Interviewer: How does an antibody grip a mostly helical surface where acidic side chains sit among small nonpolar patches? The target is a BACK domain-containing protein from Protopolystoma xenopodis.

Target: MEQDEDFLTLSADQLQQLVSSDKLCVSEEQVLDAVLRWLRHDPVGRQAEAPRLCSRVRFALLPRDCLLHLSRSEEFLTEQPWCKDFLIEALTYHLLPWEERRRIGSDRVKPRAPVGRPKLKK

Starting Fv: VH: EVQLVESGGGLVQPGGSLRLSCAASGYTFSDYVIHWVRQAPGKGLEWVGYNIPYNGNTNYNEKFKGRFTISSDKSKNTAYLQMNSLRAEDTAVYYCSRQGFGLKLAYWGQGTLVTVSS VL: DIQMTQSPSSLSASVGDRVTITCRASQATSNNLAWYQQKPGKAPKLLIYSASTLKTGVPSRFSGSGSGTDFTLTISSLQPEDFATYYCQEASNRVFTFGQGTKVEIK

Structure prediction before any mutation:
């Protein structure tokens, strides 16, 4: 369980390892929020890490209304070429029939499964 | 829409001080970096420094360290440039700019003129 | 600190010409390079960031290229509204540096 102050001091490598885990017992919105708050803590020094850290957020697992908010109001994500790819991937996933969704073999659509592990704190 | 409005410019004597303000609206102030950039009449753009409102961290063009201080007040959505020991060569239009994501200055105010005249 | 040198300092060209402006860094940089257009009495306007990415709403006649120490802004077919001064800007080690500017005048 990472607390607000503790996780903001992690290195990019440590954060990437944490948010890549299938064993996190948190919502994907909480994973996204953690990545975004970490980046905002030092936007000048940490901005180069955004593509690789955001690539560990499984955007297809975000709710449709969260994706809509990101596409309209989260300037941070929508002005970067790499985040448009993530948003398109996620929106496409939500538009597919469930039969076609099940054929997608990407880790980026794989649900996280809790197995006695700590939560990612806000 | 993102808006930045500078104020506090004017005429000041050499050796004097002046505080410029940059009132920000249309976004979450603490989420983005505020920069100050100046331009002397007929000259190019010169970066002054930045403030990260989220944590208060700053960095400056080495040229201005000791004389200029950049700060912000999250409760007022306002960034400040305190200029001390002003010289004639500090005469310029001073812009505030919000850094977009990445290391680019996507949003600019219209500037405020500071004239340092003996 | 990195110094940014633009070439040329000014140029004159005709409507329709291909215009090329070069920005050279004193040492190798990342691709954190942006290009700005400024018209008299106005604030600068971002055109290109990350060396080659066109900002939304900027005409496609503008393009950016380069890496390391040498970067180029190209206007493929100069238009009357492109009269302006152009600046490059790099960022490294928490320091932001502008080039000295290139004034583009139409003959």

Designer: It has to cover those patches while accommodating the charges. H: and L: mark our heavy and light chains, each numbered sequentially; target residues have no prefix. Every structure and outcome here is computed, with no experimental confirmation. The reference is the best design so far, and only replacements that improve on it carry forward.

Interviewer: With H:G102R and H:Y107F, is binding tightened or loosened?

Designer: Greatly loosened, the prediction says, with no reliable pose. H:G102 lies near Q47 and Q80, where arginine may not fit, and phenylalanine lacks the hydroxyl H:Y107 offers E75. Either could be responsible.

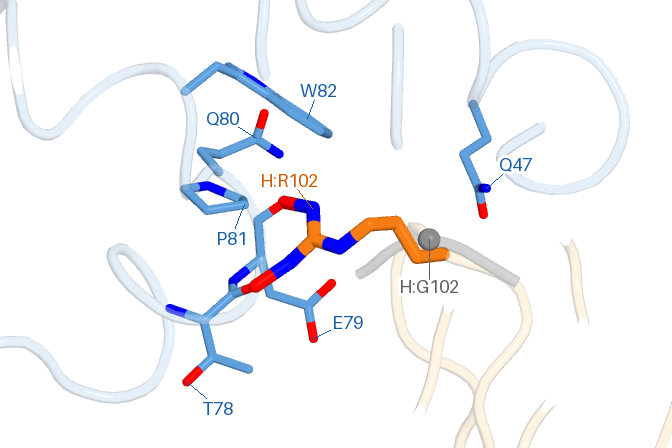
H:G102R near Q47 and Q80, with the old side chain gray, the new one orange and target residues blue. Here and below, any dashes link polar atoms that lie close in one sampled model; only those that persist from model to model count as bonds in the text.

Interviewer: What happens to affinity with H:D31Y and H:F101W?

Designer: Predicted affinity rises, making this the reference. H:Y31 gives up a salt bridge to R40 but still rests against it. In CDR-H3, H:W101 loses a backbone hydrogen bond to Q80 but adds A50 to its contacts with Q47, F76 and Q80. Broader aromatic surfaces may outweigh the lost polar bonds.

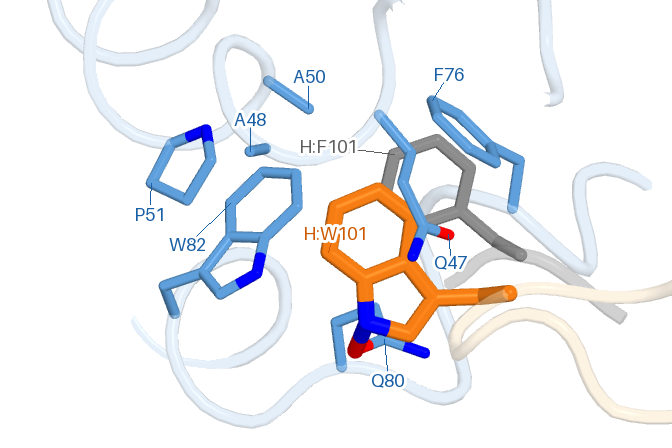
H:F101W among Q47, A50, F76 and Q80.

Interviewer: Consider H:Y31D, H:W101G, L:A51G and L:R94Y. Do they raise, lower or preserve binding?

Designer: They lower it in the model. Glycine bonds to Q80 through its backbone but forfeits all the tryptophan's packing, a plausible cost. H:D31 still meets R40, L:G51 stays off the target, and L:Y94 trades a salt bridge to D42 for a hydrogen bond and wider packing.

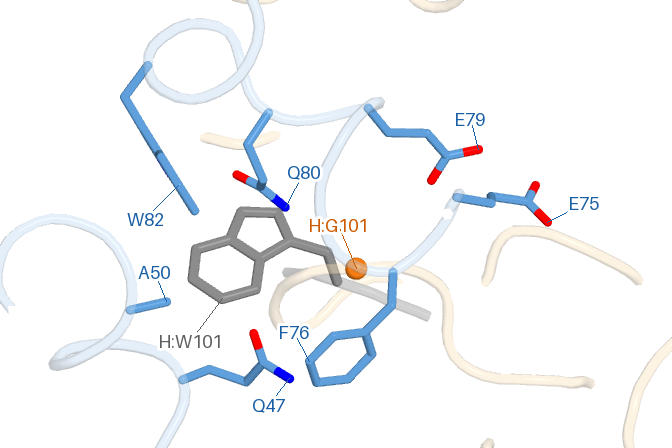
H:W101G with Q47, A50, F76 and Q80.

Interviewer: Do H:Y32F, H:Y54P, L:S30H and L:R94Y tighten or loosen binding?

Designer: They are predicted to tighten it and become the reference. L:Y94 hydrogen-bonds to D42 and covers D42, V44 and G45, which may suit this patch better than flexible arginine. H:F32 settles against E75 and E79, and H:T28 gains bonds to E75. H:P54 largely withdraws from R40 and H41, while L:H30 makes no lasting contact. The credit cannot be divided.

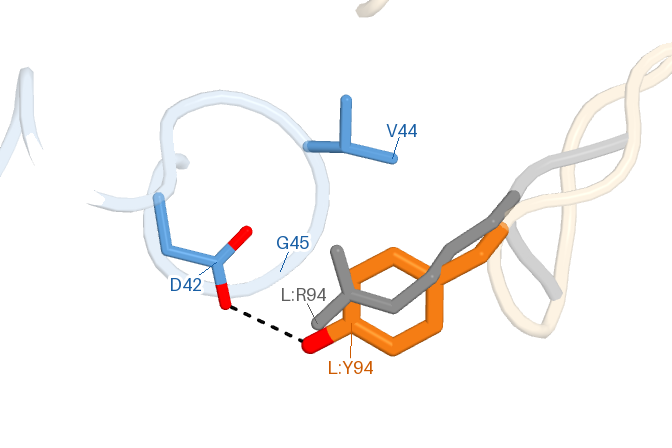
L:R94Y beside D42, V44 and G45.

Interviewer: How does affinity respond to H:T28K, H:A106D and L:S92D?

Designer: Computed affinity falls sharply. Lysine loses the threonine's hydrogen bonds to E75 without forming a salt bridge. H:D106 brings negative charge near E79, possibly repelling it, and H:F32 and H:W101 both let go of E79. L:D92 stays clear of the target.

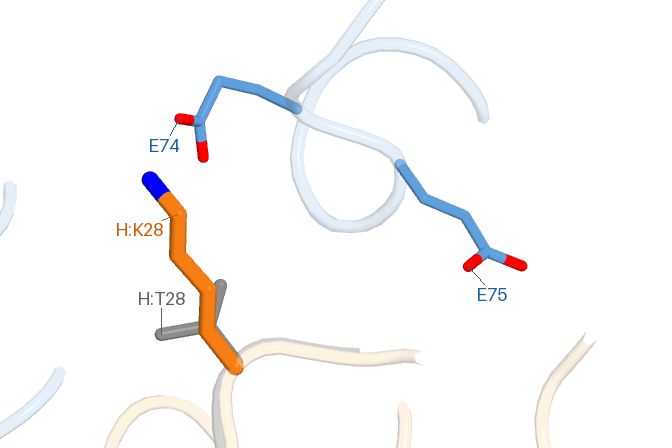
H:T28K near E74 and E75.

Interviewer: Take H:Y27F, H:Y31F, H:Y50F and L:Y94A. Is binding raised, lowered or preserved?

Designer: Much lowered in the prediction, and the pose is uncertain. Three hydroxyls go, from tyrosines by E75, R40 and V44. Alanine also removes the ring covering D42, V44 and G45, perhaps the greater loss.

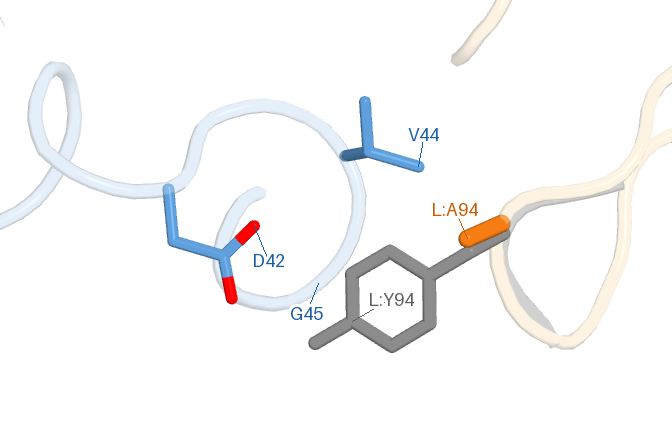
L:Y94A by D42, V44 and G45, laid onto the earlier design's pose.

Interviewer: With H:T28S, H:F32L, H:G102L and L:Y94A, is binding tighter or looser?

Designer: Far looser, by the look of the model, which finds no dependable placement. L:Y94A is again a suspect. But both heavy-chain residues holding E75 change too, and leucine may crowd the backbone bond from H:G102 to Q47.

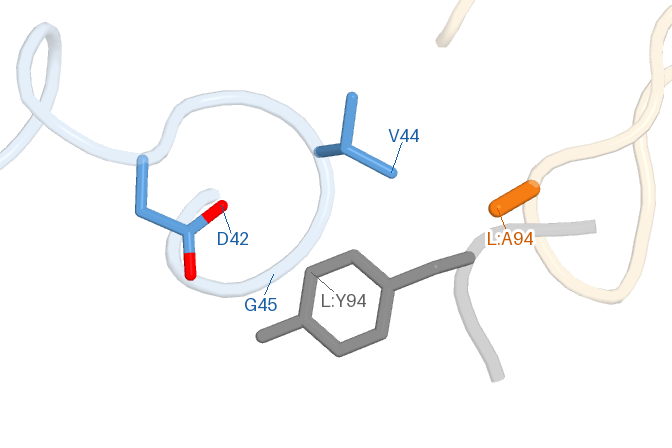
L:Y94A beside D42, V44 and G45.

Interviewer: What becomes of affinity with H:S30R, H:A106D and L:A91S?

Designer: It is expected to fall steeply. None of these positions steadily touches the target, before or after. H:T28 loses its bonds to E75 and H:F32 leaves E79, so the effect may be indirect.

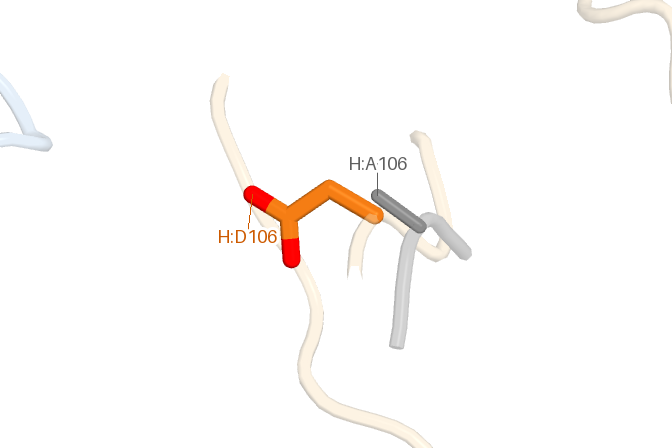
H:A106D, with no target residue close enough to draw.

Interviewer: Consider H:Y27T, H:Y31R, H:L103M and L:N32G. What do they do to binding?

Designer: They lower predicted binding greatly, leaving the pose unresolved. Arginine would put positive charge beside R40, and methionine may fit V44 and Q47 less snugly than branched leucine. The other two positions only graze E75 and Q47.

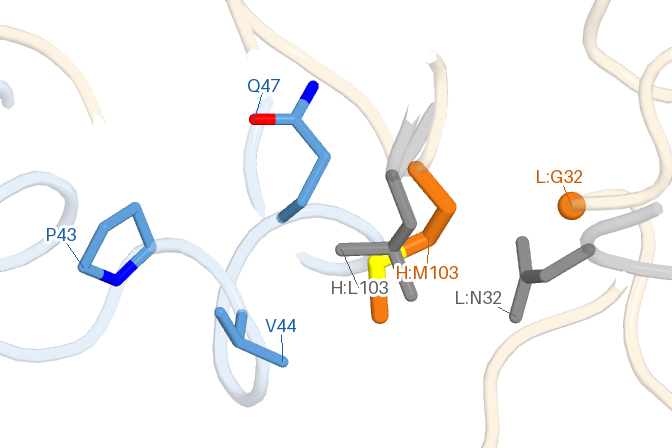
H:L103M and L:N32G near P43, V44 and Q47.

Interviewer: Is binding tightened or loosened by H:R98K, H:G100A and H:L103F?

Designer: Severely loosened, the model suggests, with no trustworthy pose. H:R98 and H:G100 only brush E79, so they may matter more for shaping CDR-H3. Phenylalanine also adds bulk where leucine meets V44 and Q47.

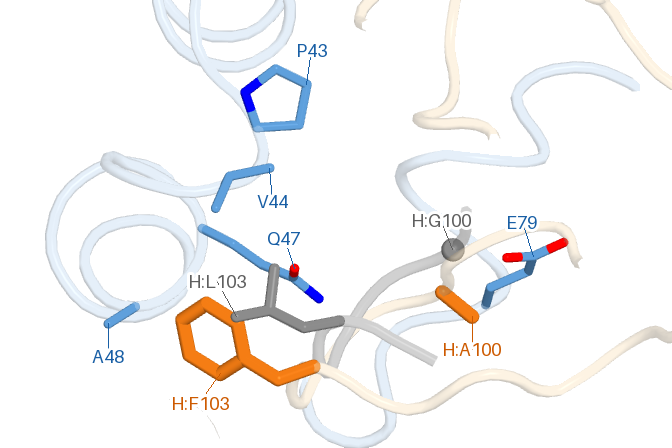
H:L103F and H:G100A near V44, Q47 and E79.

Interviewer: What happens to affinity with H:T28K and L:A91S?

Designer: Predicted affinity drops a long way. Lysine again loses the bonds to E75, and L:S91 remains out of contact. Salt bridges appear from H:R98 to E75 and H:K104 to E79, so charge pairing alone seems insufficient.

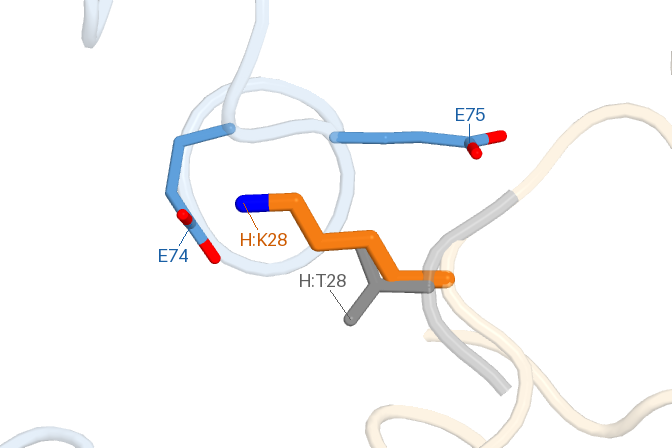
H:T28K beside E74 and E75.

Interviewer: Take H:Y31N, H:I52S, H:P54L and H:L103F. Do they raise, lower or preserve binding?

Designer: They lower modelled binding substantially and shift the pose. H:N31 and H:L54 touch R40, and H:F103 reaches A48 as well as V44 and Q47. However, serine abandons isoleucine's packing on P43, and H:N55 loses a hydrogen bond to H41. The new contacts apparently cannot make up for a loosened CDR-H2.

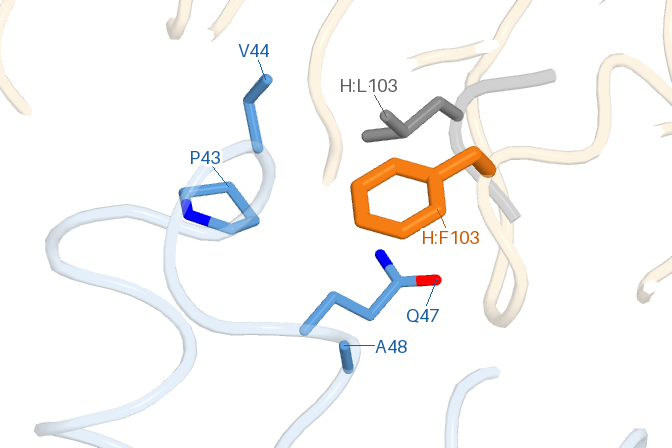
H:L103F with V44, Q47 and A48.

Interviewer: With H:Y50F, H:P54Q, H:Q99V and H:G100N, does binding tighten or loosen?

Designer: It is predicted to loosen greatly, with no convincing pose. H:Y50 against V44 loses its hydroxyl, H:Q99 near P43 loses its amide, and replacing proline and glycine could reshape two loops. No single cause stands out.

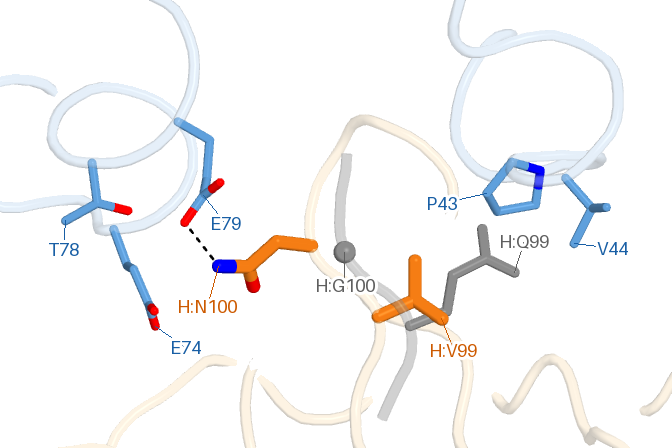
H:G100N and H:Q99V near P43, V44 and E79.

Interviewer: How does affinity fare with H:S30R, L:A91S and L:V95I?

Designer: It falls heavily in the calculation, and the pose becomes doubtful. None of the original residues holds the target, so contacts don't explain this. L:A91S has now appeared in three poor variants, though never alone.

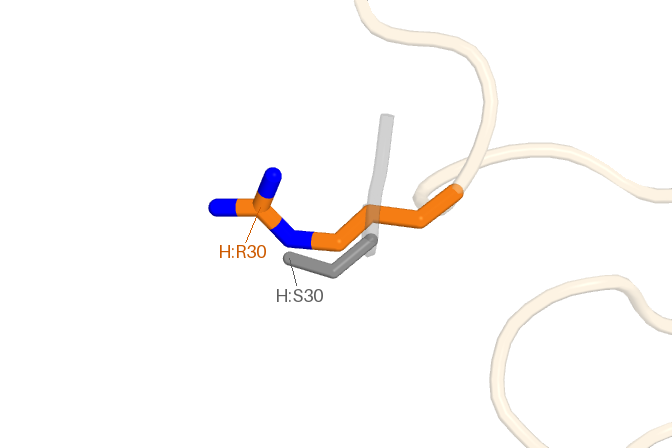
H:S30R, with no target residue within drawing range.

Interviewer: Consider H:A106D and L:S92D. Is binding raised, lowered or preserved?

Designer: Greatly lowered, as predicted here. L:D92 makes no steady contact, while H:D106 again approaches E79, which H:F32 no longer packs against. Repulsion may contribute, even without H:T28K.

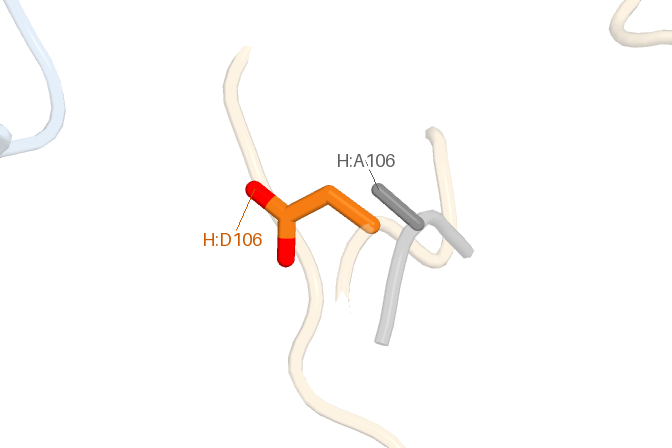
H:A106D, shown without nearby target residues.

Interviewer: Do H:K104A, H:A106D and L:V95I tighten or loosen binding?

Designer: They tighten it in the prediction, giving a new reference. H:K104 only skimmed E79, and neither H:A104 nor L:I95 engages the target. H:D106 now lies lightly against F76. H:F32 moves onto F76, H:W101 regains A50, and H:Q99 bonds to the P43 backbone, although H:T28 releases E75. Removing lysine may let the loop settle differently, so the aspartate's effect seems to depend on its neighbours.

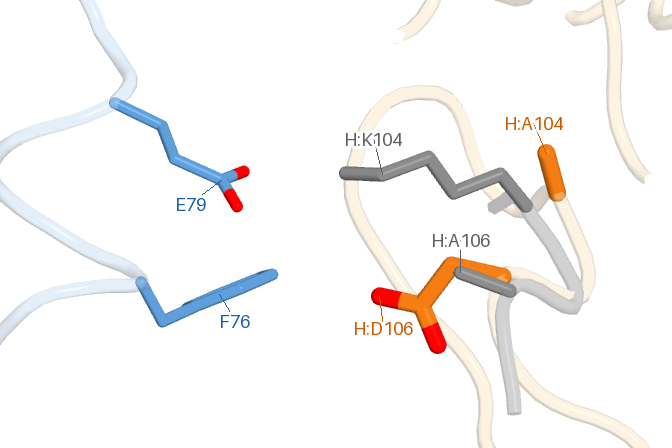
H:K104A and H:A106D near F76 and E79.

Interviewer: What happens to affinity with H:Y31E, H:I52L and H:N55K?

Designer: Computed affinity falls. Glutamate forms a salt bridge with R40 and leucine still covers P43, but lysine loses both of asparagine's hydrogen bonds to H41. A short amide probably suits that spot better.

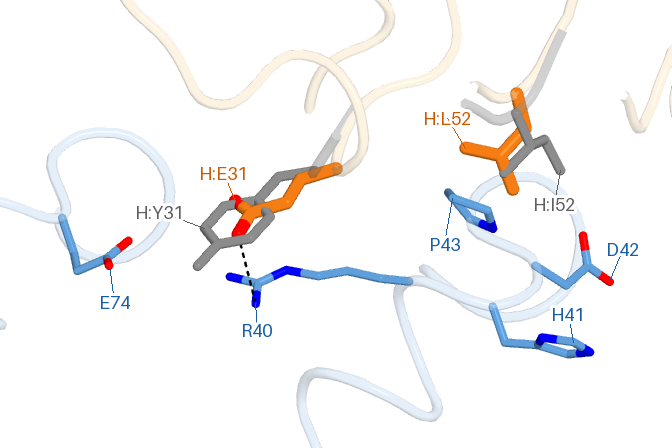
H:I52L and H:Y31E near R40, H41 and P43.

Interviewer: Which design comes out best overall?

Designer: The one combining H:D31Y, H:Y32F, H:Y54P, H:F101W, H:K104A, H:A106D, L:S30H, L:R94Y and L:V95I. Its predicted binding is far better than at the start, with a confidently modelled interface.

Final Fv: VH: EVQLVESGGGLVQPGGSLRLSCAASGYTFSYFVIHWVRQAPGKGLEWVGYNIPPNGNTNYNEKFKGRFTISSDKSKNTAYLQMNSLRAEDTAVYYCSRQGWGLALDYWGQGTLVTVSS VL: DIQMTQSPSSLSASVGDRVTITCRASQATHNNLAWYQQKPGKAPKLLIYSASTLKTGVPSRFSGSGSGTDFTLTISSLQPEDFATYYCQEASNYIFTFGQGTKVEIK

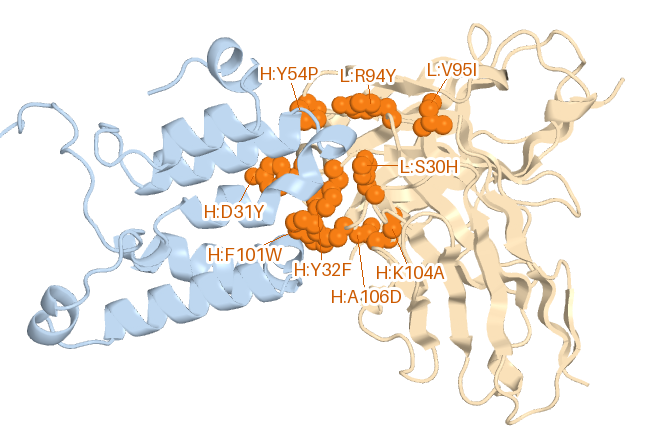
The final complex, with the target pale blue, the binder pale orange and changed side chains as orange spheres.

Interviewer: What does this target want from a binder?

Designer: The predictions favor aromatic packing supported by neutral hydrogen bonds. H:W101 supplies a large ring against Q47, A50, F76, L77, Q80 and W82, with H:F32 also on F76. Tyrosines suit H:31 against R40 and L:94 against D42, V44 and G45. The P43 and V44 patch takes nonpolar cover from H:V33, H:Y50, H:I52, H:L103 and L:F96. Amides at H:55 and H:99 bond to H41 and P43, L:Y49 bonds to Q80, and the CDR-H3 backbone holds Q47.

They disfavor stripping the rings from H:101 or L:94, enlarging the glycines at H:100 and H:102, and trading established hydrogen bonds for lysine at H:28 or H:55. Added acid near E79 depends on the surrounding loop. Since replacements always come in groups, each individual preference remains an inference.